Side-chain swaps in a nanobody directed at a Loigolactobacillus bifermentans protein

The target is the 5-bromo-4-chloroindolyl phosphate hydrolysis protein, or possibly one domain of it: MALVLGLLLHYYLKRKQPVDETVPTASPERLAHYRSLGMSNADIRFFRSTMQTAAQQIEQLETNMAAAPKLKAIELHDEPVQVSQATFKALVQTPQKLTVAADFLYRHLPRLVQLSQDYLAISQHTVKDKDTYTVLSESAALITELAQTLKADYQQVVADDQADLAVNMQLAREELAKANAEKEPSDNDRN

The starting binder is a nanobody (VHH): QVKLEESGGGLVQAGGSLRLSCAASGSLIAIESIGWFRQAPGKEREFVADINLINGNTYYADSVKGRFTIYRDNYKNTVYLQMNSLKPEDTAVYYCNAKHLFLSGGYWGQGTQVTVSS

A model of the two together, with the target as the first chain:
Amino acid sequence: MALVLGLLLHYYLKRKQPVDETVPTASPERLAHYRSLGMSNADIRFFRSTMQTAAQQIEQLETNMAAAPKLKAIELHDEPVQVSQATFKALVQTPQKLTVAADFLYRHLPRLVQLSQDYLAISQHTVKDKDTYTVLSESAALITELAQTLKADYQQVVADDQADLAVNMQLAREELAKANAEKEPSDNDRN
Amino acid sequence: QVKLEESGGGLVQAGGSLRLSCAASGSLIAIESIGWFRQAPGKEREFVADINLINGNTYYADSVKGRFTIYRDNYKNTVYLQMNSLKPEDTAVYYCNAKHLFLSGGYWGQGTQVTVSS
Repeated sequence: MALVLGLLLHYYLKRKQPVDETVPTASPERLAHYRSLGMSNADIRFFRSTMQTAAQQIEQLETNMAAAPKLKAIELHDEPVQVSQATFKALVQTPQKLTVAADFLYRHLPRLVQLSQDYLAISQHTVKDKDTYTVLSESAALITELAQTLKADYQQVVADDQADLAVNMQLAREELAKANAEKEPSDNDRN
Repeated sequence: QVKLEESGGGLVQAGGSLRLSCAASGSLIAIESIGWFRQAPGKEREFVADINLINGNTYYADSVKGRFTIYRDNYKNTVYLQMNSLKPEDTAVYYCNAKHLFLSGGYWGQGTQVTVSS
């Protein structure tokens, strides 16, 4: 409650500051990009709403993973926050990739946020017995496994970039070969 | 929450250079761009430059093109404004601004004074 009210008040106060927007801004460029991809206003609203939720979840994950020594160690090793941020950026840049990111957006990221929150809640119990430490250890193992699943999600989202580069490299090689062939027959006395 | 802290302002002779820094604390995941605005006494705040954090593109006001360069440190949450060939009309309080991807408005720093003497 207080965190949500604090965010709303901060947002409200920022809106009331002096005129803060002039030309050029990045927002009109981003909207033009989405429209150039054929997205309707409804598609853009759905995309932006989905990504706003993901951004909030990534912010929460970052807070959670920094809040306990075991979770910090998992972030140092498997980097689930950094991987989620990279996946998020790729989706903002290329909305068509939403279809291959559905498991990330609706299953893996939300689950990791919830598991990390539950870990923290239990880790803060004043009295912990053997069963408590067993649950914490098992939860940390699941958190690690899910962090590794996020790496696979990222790789699936960026797989098309590698394919696109391969196509563009082949086209460039063909263009260079054509230019050299046209130059070679008519420019041989310079050799 | 994102907090922005400017530094690097000061007094400089016309023709001189300054580099402003905007250090951001907090999560930048939902921040589309970070940039600079300036406000001279009695005037409205005006755009100077910004850098898009998603694609790296930069934008400049016509009055500063070729003299100012905006860039970020890829490993820090810091955006720099290199200001060369400064003129007395560049005198202003310079504000760092972060624009949000999803919400109207954004975040502002408290400003740093730049004074260019003739």

The site is mostly helical. It comprises target R30, a stretch from R48 to T63 and another from Q85 to Q93, with loop residues around T25 at its edge. Both chains are numbered sequentially, without an antibody numbering scheme. All structures and statements about binding come from computational prediction, and none from measurement.

In the starting model, binder I29 in CDR1 lies against target A55, I58, E59, Q85 and F88. Binder L101 and F102 in CDR3 also meet target F88, and binder I54 in CDR2 rests on target V92 and Q93. Each round makes swaps in the working design, the best binder so far, and is judged against it.

Round 1 introduces E32→I/S33→Y/N55→T, which is predicted to destabilize the complex severely. In CDR1, binder E32 had rested on target A26 and hydrogen-bonded to target S27, while S33 had no persistent contact. N55 in CDR2 had only grazed target E29 and Q93. The variant cannot be placed reliably. Isoleucine cannot make the glutamate's hydrogen bond, but any of the swaps could be responsible.

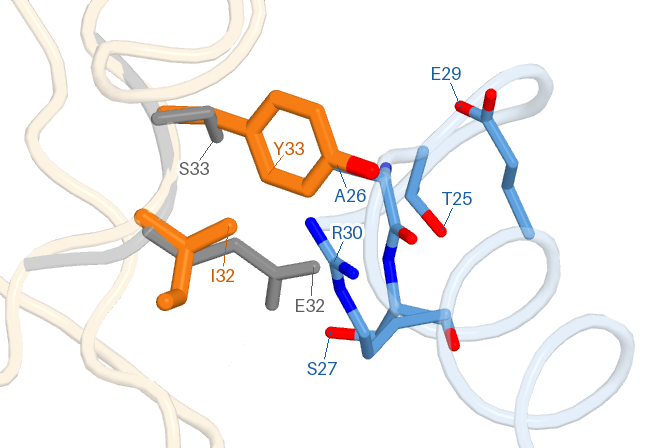
E32→I and S33→Y, overlaid on the earlier pose near target A26, S27 and R30, with old side chains gray, new ones orange and target residues blue. Dashes in these pictures mark polar contacts in a single prediction; the discussion ignores those that don't recur across predictions.

In round 2, the CDR3 pair F102→L/Y107→N is expected to reduce affinity sharply. Binder F102 had nestled among target R48, M51, Q52 and F88, whereas Y107 had no lasting contact. No dependable pose emerges. Suspicion falls on the lost phenylalanine ring, although this pair does not isolate it.

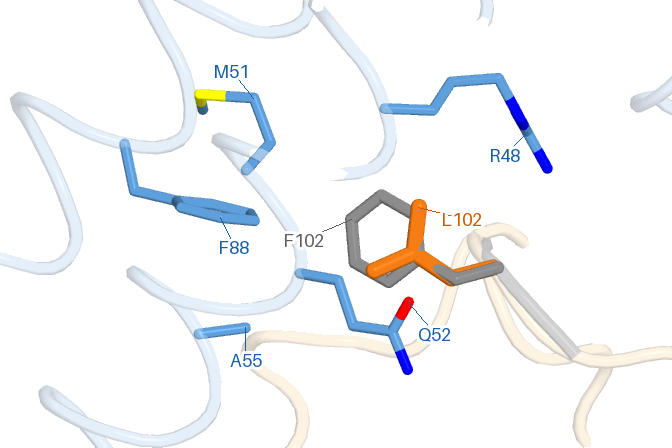
F102→L, overlaid on the earlier pose beside target R48, M51, Q52 and F88.

Round 3 tests I29→S/L103→K, and the prediction is a much less stable complex. Binder I29 had covered a largely nonpolar patch around target A55, I58 and F88, while L103 in CDR3 only brushed target Q52. Serine offers little surface for that patch, which may be why the binding mode becomes uncertain, though the lysine could contribute.

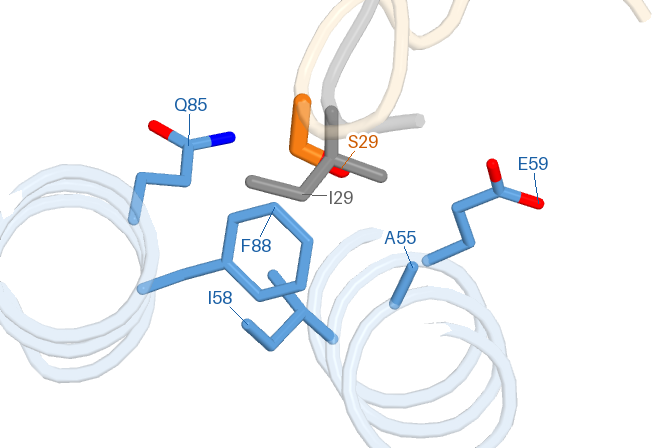
I29→S with target A55, I58, E59, Q85 and F88.

With S27→Y/F102→L in round 4, expected affinity falls steeply. Binder S27 in CDR1 had lain against target E59, and the variant has no well-defined position on the target. Because the F102 swap recurs here, little can be learned about the tyrosine.

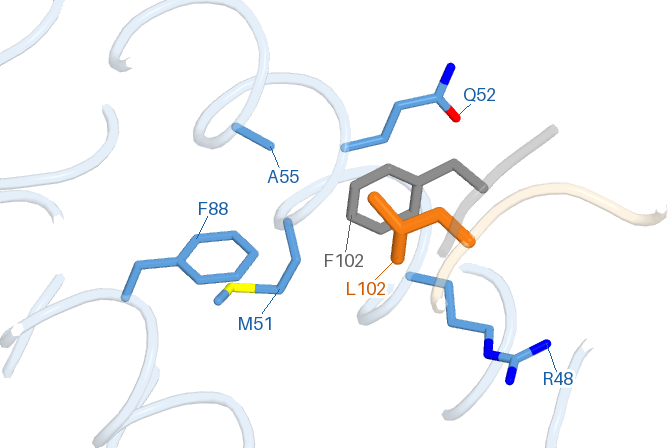
F102→L with target R48, M51, Q52, A55 and F88.

Round 5 combines L101→Q/F102→Y/G106→W and is predicted to destabilize the complex strongly. Binder L101 had contacted target F88 and V92 and made a backbone hydrogen bond to target R48, while G106 had no regular contact. The new arrangement is unresolved. Adding polar groups at both 101 and 102 plausibly spoils hydrophobic packing, but the bulky tryptophan might also disturb CDR3.

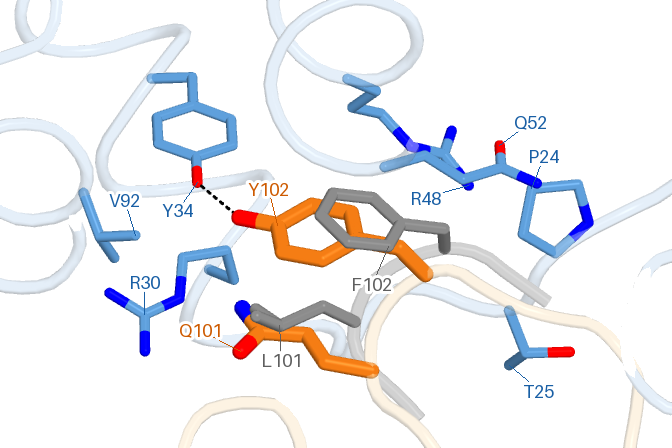
L101→Q and F102→Y with target residues including R30, Y34, R48, Q52 and V92.

Round 6 makes F102→L alone, and a large reduction in affinity is expected. The contacts with target R48, M51, Q52 and F88 give way to an uncertain pose, so this swap would suffice to explain rounds 2 and 4. Leucine is also hydrophobic, which suggests that the site needs the size or flat face of phenylalanine to lie against the methionine, the aromatic ring and the arginine stem.

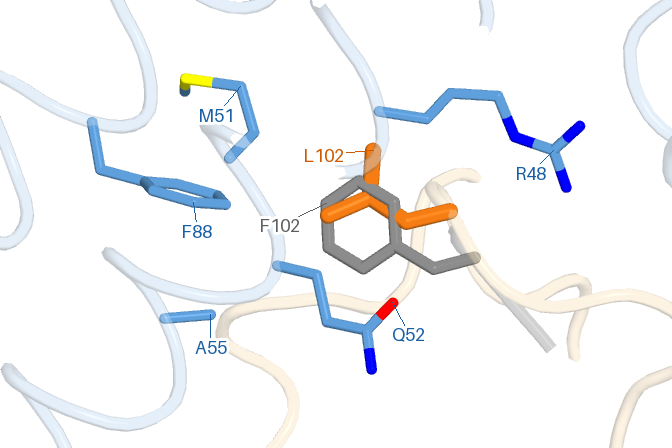
The single swap F102→L among target R48, M51, Q52 and F88.

In round 7, E32→T/L53→P is predicted to leave the complex far less stable. Binder L53 in CDR2 had only a marginal contact with target K89, and the variant finds no convincing placement. Threonine may be too short to reach target S27 as the glutamate did, or proline may distort CDR2. The two effects cannot be separated.

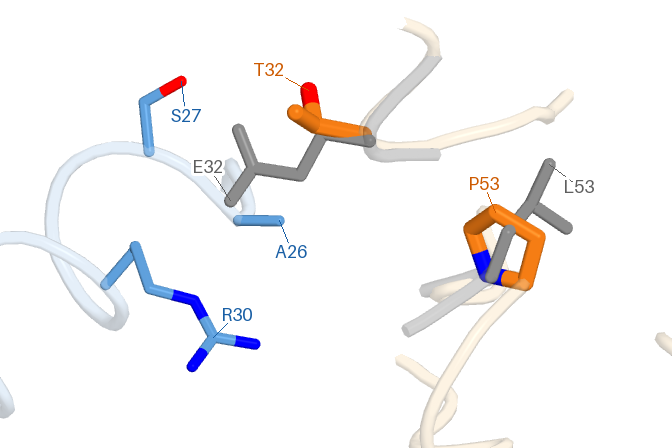
E32→T and L53→P, overlaid on the earlier pose, with target A26, S27 and R30.

Round 8, L53→Y, leaves expected affinity about the same. The pose shifts, but tyrosine merely skims target K89, as leucine did. This position seems to have room for a ring without profiting from it. The starting sequence remains the working design.

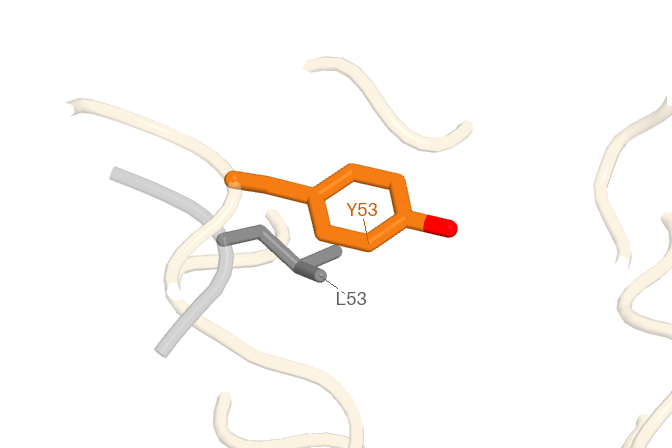
L53→Y, with no target residue close enough to be drawn.

Round 9 makes the CDR2 swap Y59→R, which is predicted to stabilize the complex. Binder Y59 had hydrogen-bonded to target E29, yet the arginine holds no steady contact and the binder settles into a shifted pose. A positive charge in the vicinity of that glutamate could help, but the contacts do not explain the gain. R59 enters the working design.

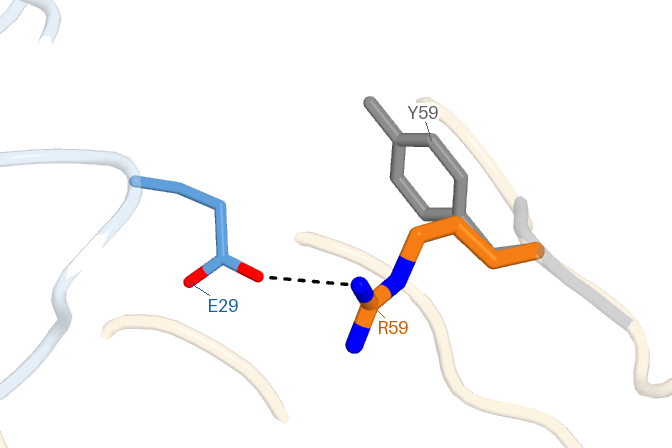
Y59→R near target E29, with the old binder overlaid on the new pose.

In round 10, S104→T has essentially no effect on predicted stability. Binder S104 in CDR3 had no consistent partner, and threonine now leans on target T25. A small added contact at the rim evidently counts for little, and the swap is not kept.

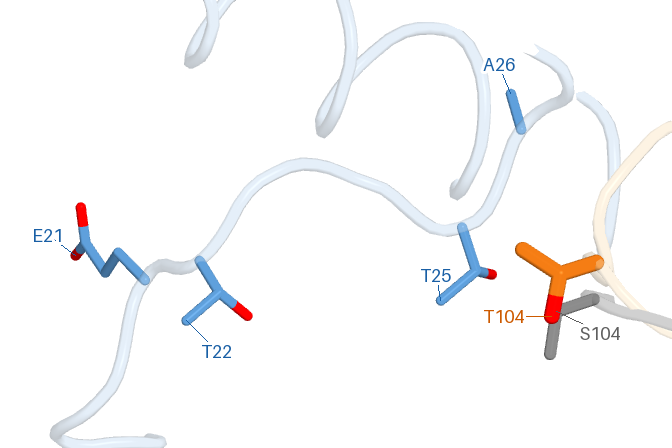
S104→T beside target E21, T22, T25 and A26.

Round 11 applies I29→S alone, and is expected to reduce affinity greatly. Isoleucine had packed against target A55, I58, Q85 and F88, and with serine the pose is no longer trustworthy. This isolates a swap from round 3 and suggests that the patch needs more nonpolar bulk than serine supplies.

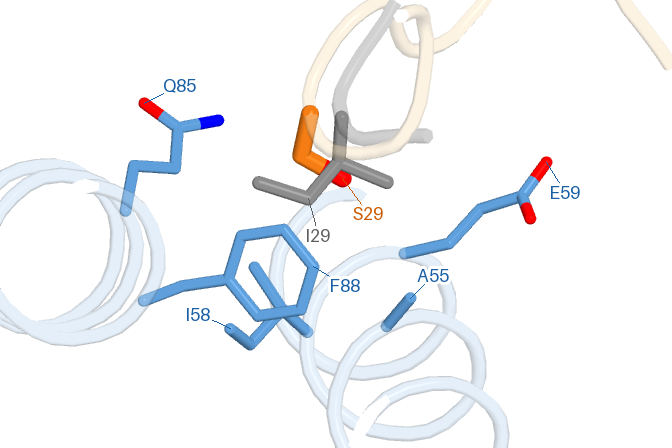
The single swap I29→S facing target A55, I58, Q85 and F88.

For round 12, L53→Y/S104→P/G105→E is predicted to stabilize the complex. A backbone hydrogen bond from binder L53 to target K89, present in the working design, fades to a glancing contact with tyrosine. Binder P104 lightly touches target T25 and A26, and position 105 has no stable contact before or after. These contacts do not account for the improvement. Proline and the loss of a flexible glycine may stiffen CDR3, but no swap can be credited individually. All three are carried forward.

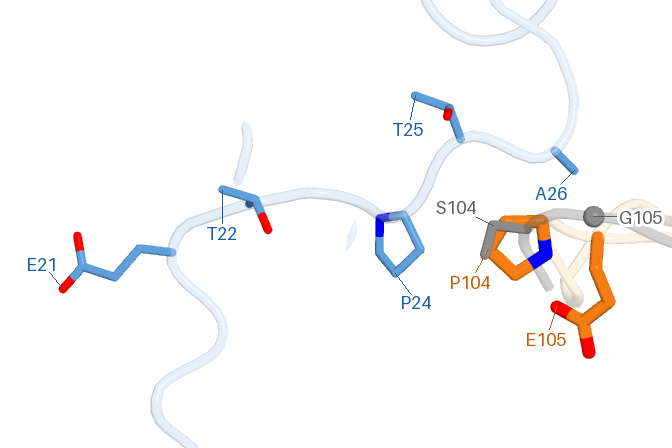
S104→P and G105→E near target E21, T22, P24, T25 and A26.

Round 13 pairs I29→N/I54→L, with a large expected loss of affinity. Binder N29 touches and hydrogen-bonds to target Q85 but gives up the packing on A55, I58 and F88. Binder L54 trades packing on target V92 and Q93 for contact with K89 and a backbone hydrogen bond to Q93. The new polar bonds apparently fail to repay the nonpolar contact lost across the two positions.

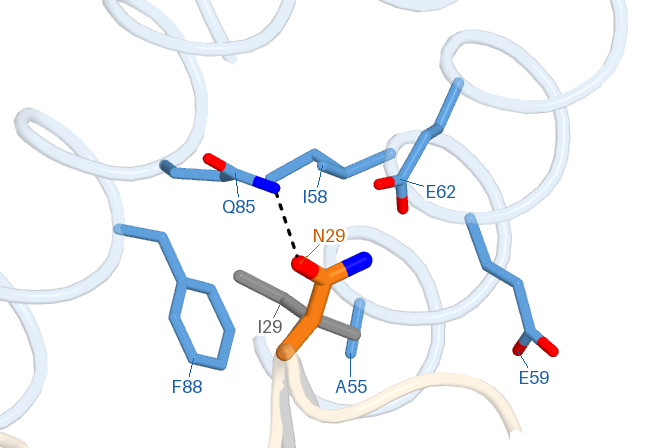
I29→N with target residues including A55, I58, Q85 and F88.

In round 14, L101→F is predicted to destabilize the complex. Leucine had bridged target F88 and V92. Phenylalanine keeps V92, reaches target R30 and makes the backbone hydrogen bond to R48, but loses F88. The larger ring appears to fit this spot less well, so greater hydrophobic size is not in itself an advantage.

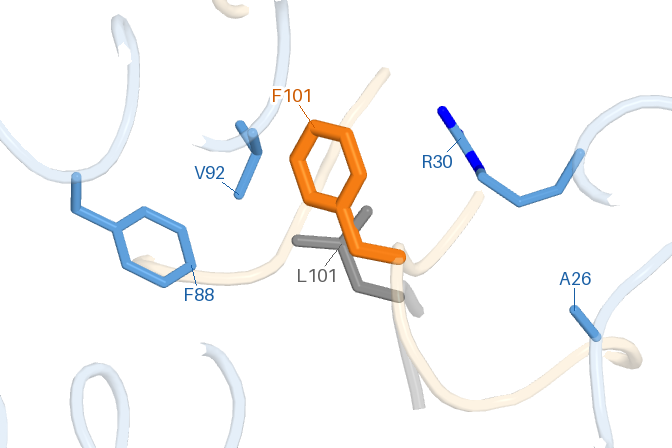
L101→F with target A26, R30, F88 and V92.

Round 15 brings in S27→H/I29→T, which is expected to enhance affinity. Binder H27 keeps the contact with target E59, extends to E62 and hydrogen-bonds to E62 and T63, a polar, acidic surface suited to a hydrogen-bond donor. Binder T29 retains the packing on target A55, I58 and F88 while hydrogen-bonding to Q85. Threonine branches at the β-carbon, like isoleucine, and its methyl group probably preserves coverage that serine and asparagine cannot. Neither swap is tested alone, so the gain belongs to the pair, and both join the working design.

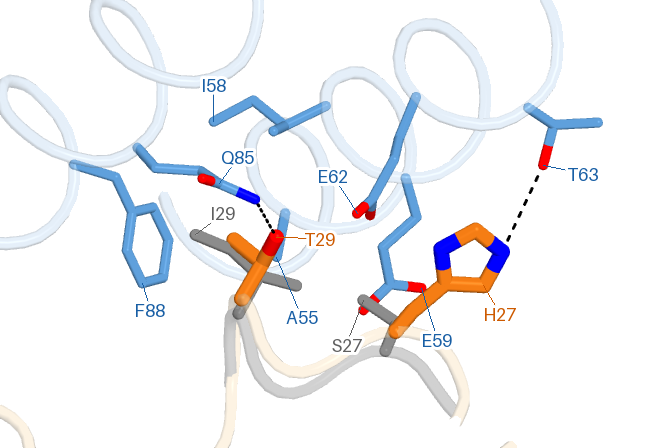
S27→H and I29→T with target A55, I58, E59, E62, T63, Q85 and F88.

Round 16, L101→N, is predicted to destabilize the complex greatly. The backbone hydrogen bond to target R48 survives, but the packing on F88 and V92 disappears. New contacts of binder E32 with target R30 and binder I54 with target K89 do not compensate. Together with round 14, this suggests that the value of leucine lies in covering both nonpolar residues.

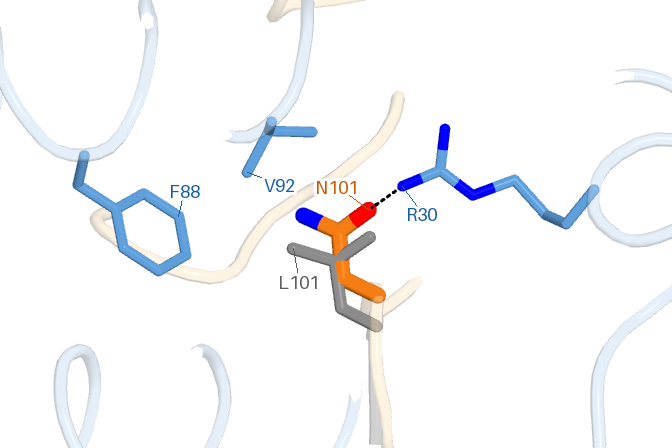
L101→N with target R30, F88 and V92.

In round 17, A30→P/I54→R is expected to cut affinity drastically. Binder A30 in CDR1 had been at the fringe of target A55, E59 and F88, and I54 had lain on target V92 and Q93. The variant yields no credible pose. Arginine would bring charge to a valine surface near target K89, and proline could bend CDR1, so either may be at fault.

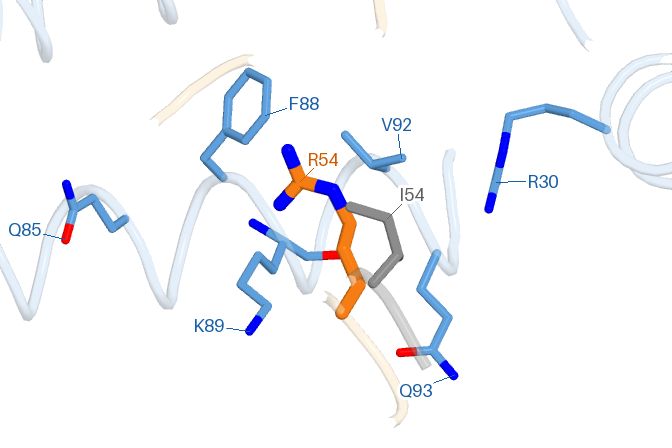
I54→R, overlaid on the earlier pose near target F88, K89, V92 and Q93.

The best design overall is that of round 15, carrying S27→H/I29→T/L53→Y/Y59→R/S104→P/G105→E. Its modelled interface is confident, and its predicted affinity is far above that of the start. Its sequence is: QVKLEESGGGLVQAGGSLRLSCAASGHLTAIESIGWFRQAPGKEREFVADINYINGNTRYADSVKGRFTIYRDNYKNTVYLQMNSLKPEDTAVYYCNAKHLFLPEGYWGQGTQVTVSS

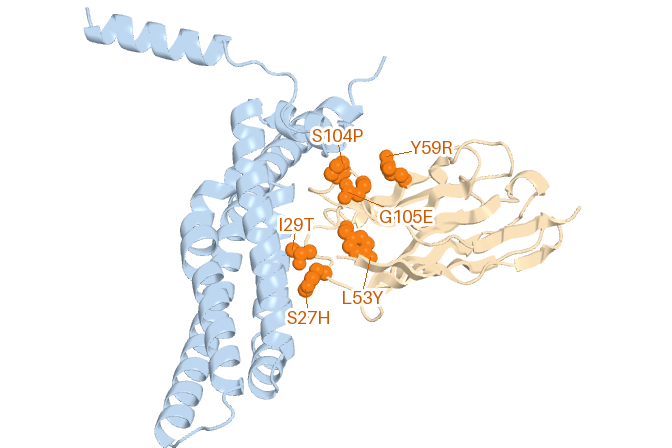
The whole final complex, with the target pale blue, the binder pale orange and side chains that differ from the start as orange spheres.

For this target, the predictions favor a nonpolar core built around target F88. The binder should offer phenylalanine at 102 against target R48, M51, Q52 and F88, and leucine at 101 across target F88 and V92. Binder position 29 suits a β-branched residue, isoleucine or threonine, over target A55, I58 and F88. Threonine there, bonding to target Q85, is favored together with histidine at 27, bonding to target E62 and T63.

Around this core, the best model keeps binder I54 on target V92 and Q93 and places binder E32 in a salt bridge with target R30, although neither position is varied alone. Binder R59 is favored, as is the set Y53, P104 and E105, for reasons the contacts leave unclear. Framework R72 remains near the like-charged target K89, an untested possible liability. The predictions argue against leucine at 102, serine at 29, and asparagine or phenylalanine at 101, and more generally against giving up core packing to gain a hydrogen bond.